User: The target is a DUF4019 domain-containing protein from Comamonadaceae.

Target sequence: MVKRHATLLALACCAAVPAATQAAESWMRAQVEALPAFVRQVLPCGQWTEASRQGTYRVVEANVNEGAGSELYVQWVTDPLQGDPSRVTKTIAFSELNDDHSQYRFESVQCRARGAAIEITVKARYEHDEDDRLRTFNVRVEPGGSYRLGEVGARKRK

Starting minibinder sequence: MKFIEATLEEINKLFSNPSLLAAFMELEKPYVLDENAVLIGYKEIDGYDIYIFKKDGKYYIYIAER

Advisor: All structures and binding outcomes here are computed predictions rather than measurements.

User: What happens with tryptophan in place of the binder's Ile40?

Advisor: Predicted binding is unchanged. This strand residue rests against the target's Pro44, and the larger ring also reaches Thr56, Val77 and Ser86. Gains elsewhere come with losses, including the hydrogen bond from binder Lys54 to target Thr56. The starting design remains the current lead.

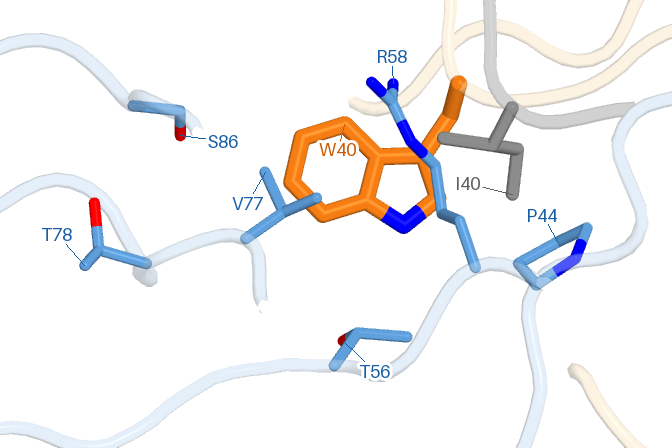
Tryptophan in place of Ile40 near target Pro44, Thr56, Val77 and Ser86, with the old side chain gray, the new one orange and target residues blue. The close-ups each come from a single predicted structure, whose polar contacts are dashed; only those that persist from model to model count as bonds in the text.

User: And valine in place of Gly41, next along the binder's strand?

Advisor: The design ranks far lower, and no reliable bound arrangement emerges. Glycine only grazes the target's Val42 and Pro44. The chains probably approach too closely here to admit a branched side chain.

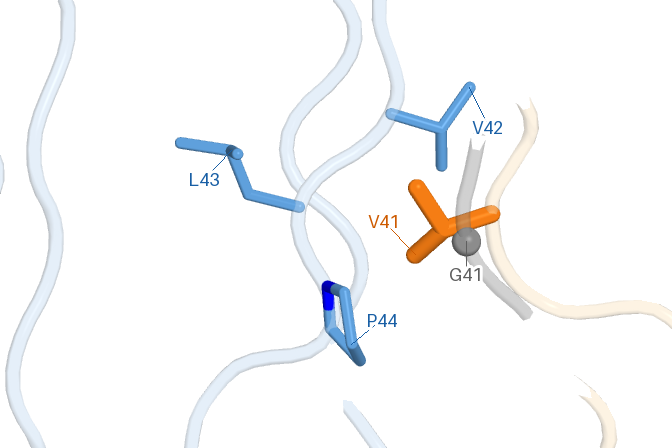
Valine in place of Gly41, overlaid on the earlier pose beside target Val42, Leu43 and Pro44.

User: What about phenylalanine in place of Ser16 in the binder's helix?

Advisor: It ranks level with the current lead. Serine just brushes the target's Gln110, while phenylalanine lies against it. An aromatic ring may have little to gain from this polar partner.

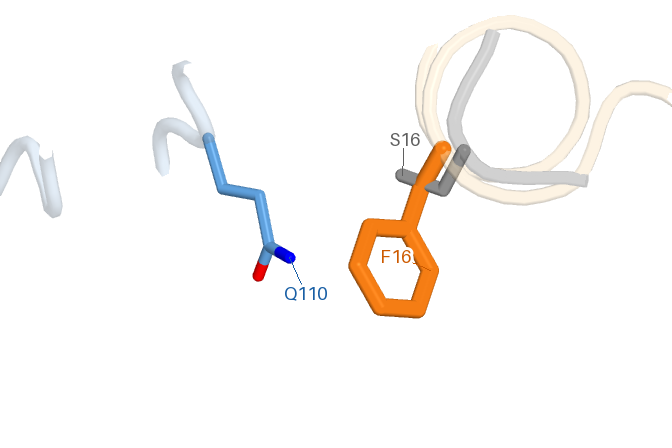
Phenylalanine in place of Ser16, beside target Gln110.

User: How does glutamate in place of the binder's Leu33 fare?

Advisor: Predicted binding stays about the same. This loop leucine hardly reaches the target's Ala24, and glutamate finds no lasting partner, so there seems little to lose in this design. Nearby, binder Ala37 picks up target Met28, while binder Glu35 loses its packing against target Trp27.

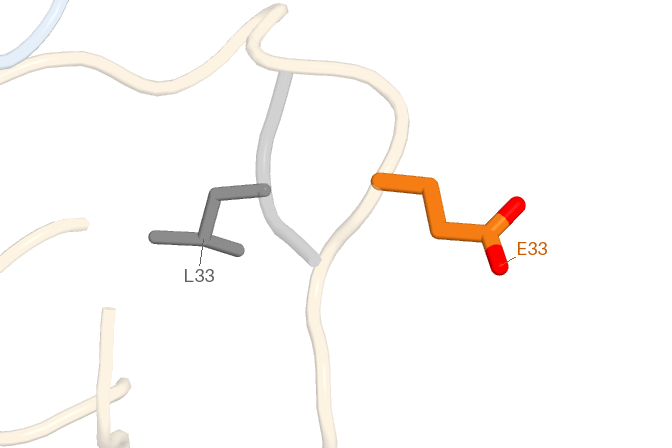
Glutamate in place of Leu33, with the old binder overlaid on the new pose and no target residue near enough to draw.

User: What does lysine in place of the binder's Glu65 do?

Advisor: Predicted binding is improved, and this design becomes the current lead. Neither side chain, at this site in the fourth strand, steadily touches the target, so contacts do not explain the gain. Reversing the charge might influence the binder's own fold.

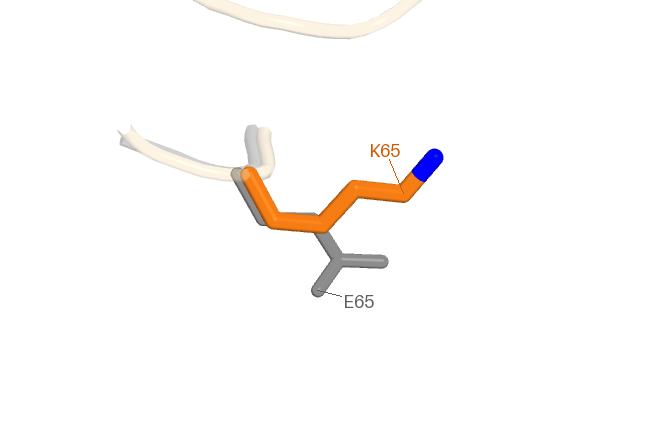
Lysine in place of Glu65, with no target residue near enough to draw.

User: With Lys65 kept, what about isoleucine in place of the binder's Glu35?

Advisor: That ranks lower. The loop glutamate leans on the target's Trp27. Isoleucine keeps that contact, hydrogen-bonds to Trp27 through its backbone and also reaches target Ala23 and Ala24. The added contacts leave the drop unexplained, though the loop may prefer a polar residue.

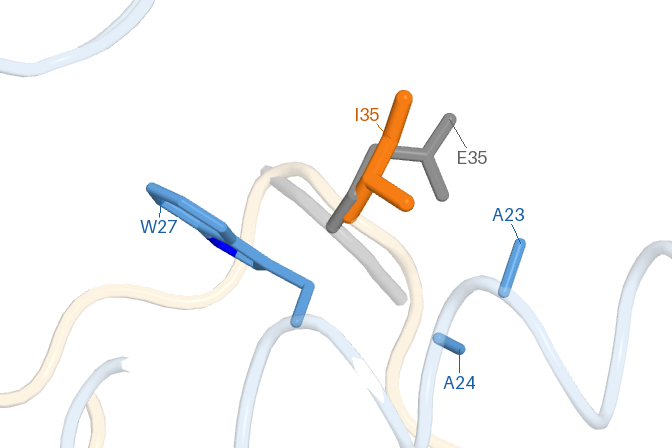
Isoleucine in place of Glu35, with target Ala23, Ala24 and Trp27.

User: And glycine in place of the binder's Tyr62?

Advisor: Predicted binding is reduced. From the fourth strand, tyrosine covers the target's Met28, and glycine leaves nothing to reach it. Aromatic rings pair well with methionine, so that loss is a plausible cause, although glycine may also loosen the strand.

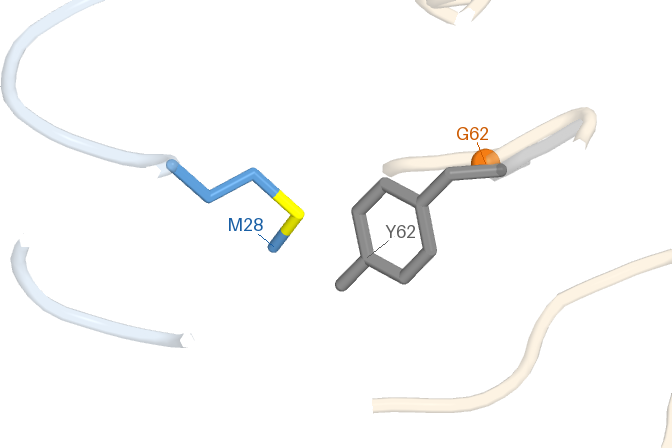
Glycine in place of Tyr62, near target Met28.

User: What comes of lysine in place of the binder's Tyr42?

Advisor: The design falls far below the current lead. Tyrosine nestles against the target's Leu35, Arg40 and Val42, while its backbone pairs with that of Val42. Lysine keeps the pairing and the Leu35 and Val42 contacts, and hydrogen-bonds to the target's Val39 backbone, but loses Arg40. A thin, charged chain is probably a poor substitute for a ring among hydrophobic neighbors and beside an arginine.

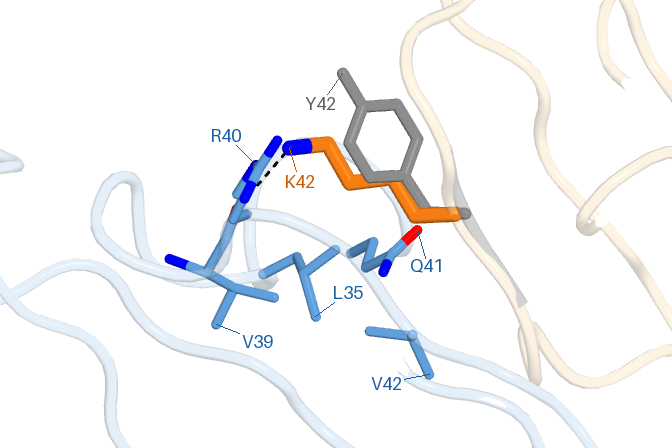
Lysine in place of Tyr42, among target Leu35, Val39, Arg40, Gln41 and Val42.

User: How about glutamate in place of the binder's Ala64?

Advisor: There is no real change in predicted binding. Alanine, in the fourth strand, has no steady target partner, whereas glutamate forms a salt bridge with the target's Arg29. If that pair is exposed, competition from water could cancel much of its benefit. The current lead still carries only the Lys65 mutation.

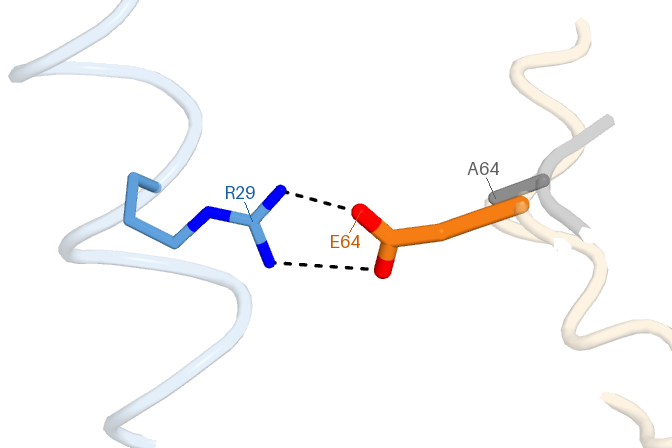
Glutamate in place of Ala64, beside target Arg29.

User: What happens with tryptophan in place of the binder's Gly41?

Advisor: Predicted binding is sharply reduced, again without a dependable bound pose. Glycine's light touch on target Val42 and Pro44 apparently reflects a tight fit rather than room to fill, which would account for both the valine and tryptophan results.

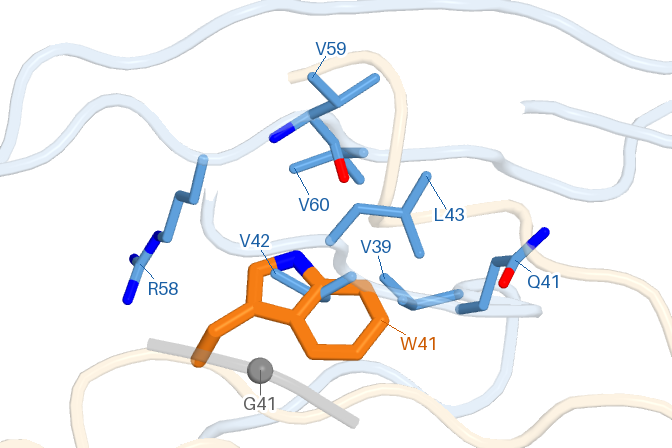
Tryptophan in place of Gly41, overlaid on the earlier pose among target Val42, Leu43, Arg58 and Val60.

User: And valine in place of the binder's Leu33?

Advisor: It ranks lower. In the current lead, this leucine sits against the target's Trp27, while the shorter valine only skims Ala24 and Met28. Losing Trp27 may be the cost. Glutamate was tolerated here, but in the starting design, where leucine lacked that contact.

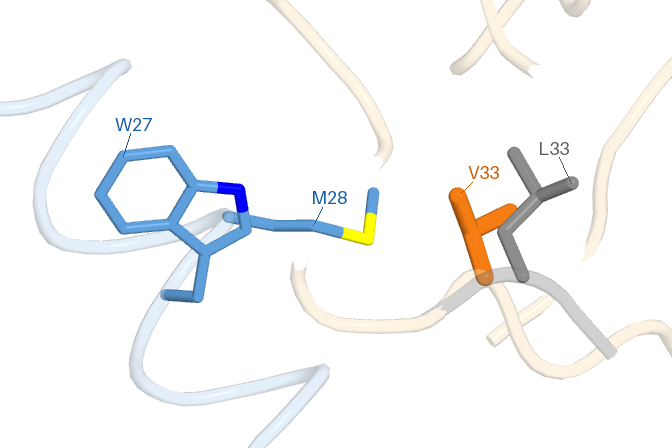
Valine in place of Leu33, near target Trp27 and Met28.

User: What about proline in place of the binder's Ala37?

Advisor: Predicted binding holds steady. This loop alanine touches the target's Trp27, and its backbone hydrogen-bonds to Gln31. Proline keeps both, adding a backbone bond to Trp27 and contact with Met28, while binder Glu35 loses its packing with Trp27. The loop seems to accommodate the rigid ring without net benefit.

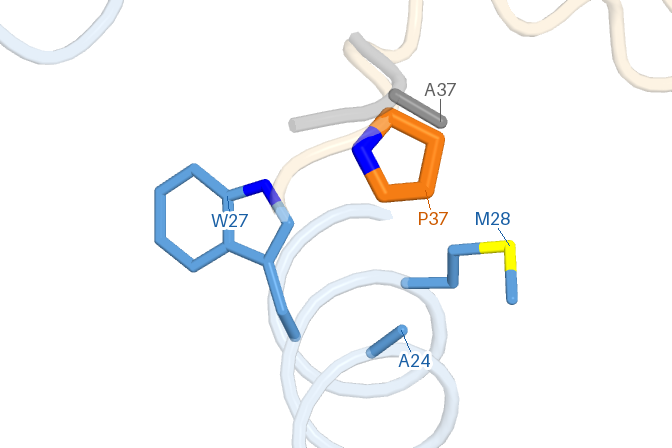
Proline in place of Ala37, with target Ala24, Trp27 and Met28.

User: How does tyrosine in place of the binder's Lys54 compare?

Advisor: It ranks below the current lead. From the third strand, lysine forms a salt bridge with the target's Asp79 and a hydrogen bond with Thr56. Tyrosine hydrogen-bonds to Asp79 and lies against it and Pro80, but gives up the charge pairing and the Thr56 bond. This acidic spot appears to prefer a positive partner.

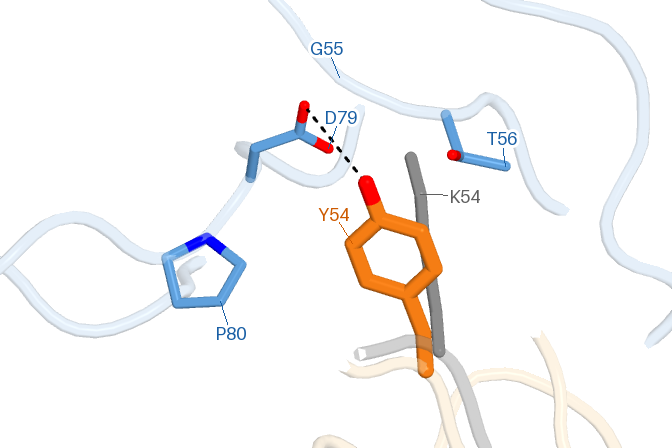
Tyrosine in place of Lys54, near target Thr56, Asp79 and Pro80.

User: What does isoleucine in place of the binder's Leu39 do?

Advisor: Predicted binding is greatly reduced. Leucine, in the second strand, rests on the target's Gln31, and its backbone hydrogen-bonds to Gln31 and Arg58. Isoleucine keeps the packing and the Arg58 bond, but both it and binder Ala37 lose their backbone bonds to Gln31. Branching closer to the backbone probably disturbs the alignment those bonds need.

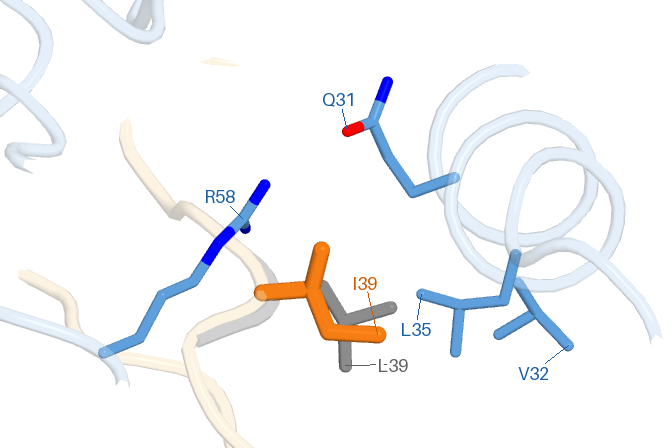
Isoleucine in place of Leu39, among target Gln31, Val32, Leu35 and Arg58.

User: And alanine in place of the binder's Glu35?

Advisor: The design ranks lower. Alanine still touches the target's Trp27 and forms a backbone hydrogen bond to it, so no lost partner explains this. With isoleucine also ranking lower, glutamate's charge or polarity may matter more than size.

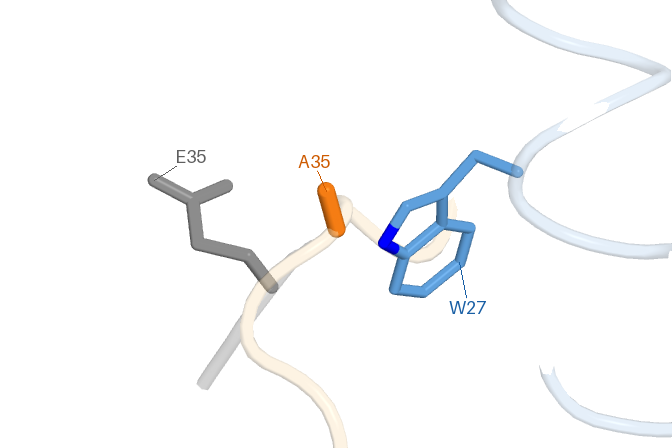
Alanine in place of Glu35, beside target Trp27.

User: What about valine in place of the binder's Ile40?

Advisor: Predicted binding is essentially unchanged. Valine retains the contact with target Pro44 and also meets Thr56 and Arg58. Taken with the tryptophan result, this suggests the site accepts hydrophobic side chains of quite different sizes.

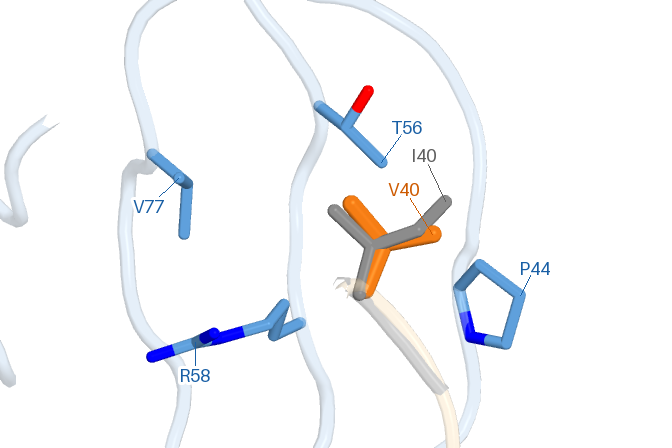
Valine in place of Ile40, with target Pro44, Thr56, Arg58 and Val77.

User: What happens with histidine in place of the binder's Asn12?

Advisor: The design ranks higher and becomes the current lead. From the helix, asparagine hydrogen-bonds to the backbone of the target's Cys111. Histidine keeps that bond, adds one to the Pro44 backbone and settles against Leu43 and Cys45. Its ring likely suits this spot by offering both polar nitrogens and a flat surface for packing.

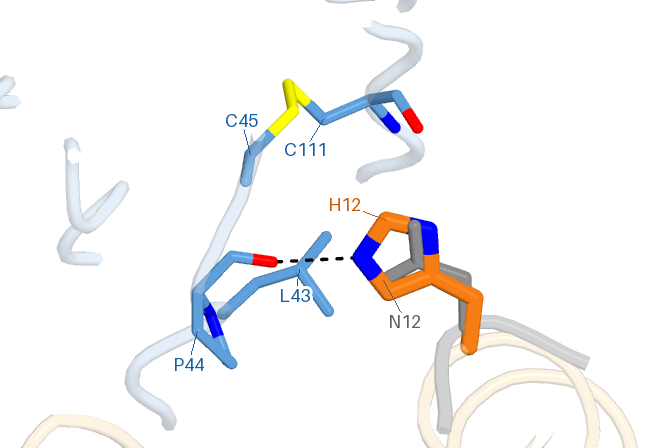
Histidine in place of Asn12, among target Leu43, Pro44, Cys45 and Cys111.

User: Which design is best overall?

Advisor: The one carrying lysine in place of Glu65 and histidine in place of Asn12. It ranks far higher than the starting design, and its interface is predicted with confidence.

Final sequence: MKFIEATLEEIHKLFSNPSLLAAFMELEKPYVLDENAVLIGYKEIDGYDIYIFKKDGKYYIYIAKR

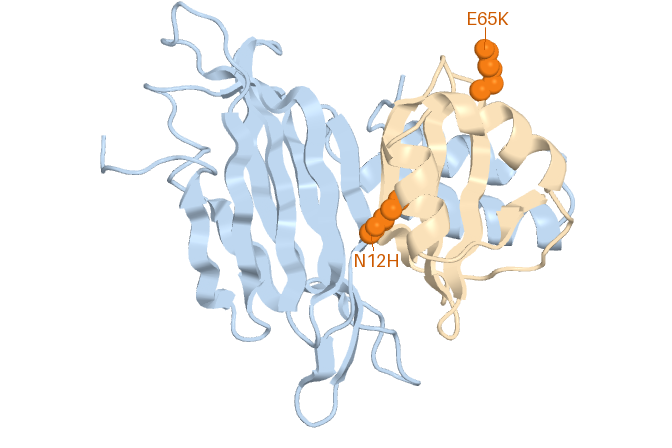
The final complex, with the target pale blue, the binder pale orange and side chains that differ from the start as orange spheres.

User: What does this target want from a binder?

Advisor: The predictions favor a closely fitted second strand in the binder. Leu39 supports backbone bonds to target Gln31 and Arg58, Gly41 appears to allow a close approach, and aromatic Tyr42 meets target Leu35, Arg40 and Val42. Binder position 40, against target Pro44, tolerates small or large hydrophobic residues.

Around that strand, they favor binder Leu33 and Glu35 against target Trp27, an aromatic Tyr62 over target Met28, a positive Lys54 facing target Asp79, and His12 reaching the backbones of target Pro44 and Cys111. Binder Lys65 helps for reasons the contacts do not reveal. Binder Phe3, Leu8, Phe15 and Phe53 add hydrophobic contacts, though their importance is untested.

The binder mutations most strongly disfavored are added bulk at 41, isoleucine at 39 and lysine at 42. The predictions also argue against valine at 33, nonpolar residues at 35, tyrosine at 54 and glycine at 62. Extra contacts alone, as at positions 16, 40 and 64, are no assurance of better predicted binding.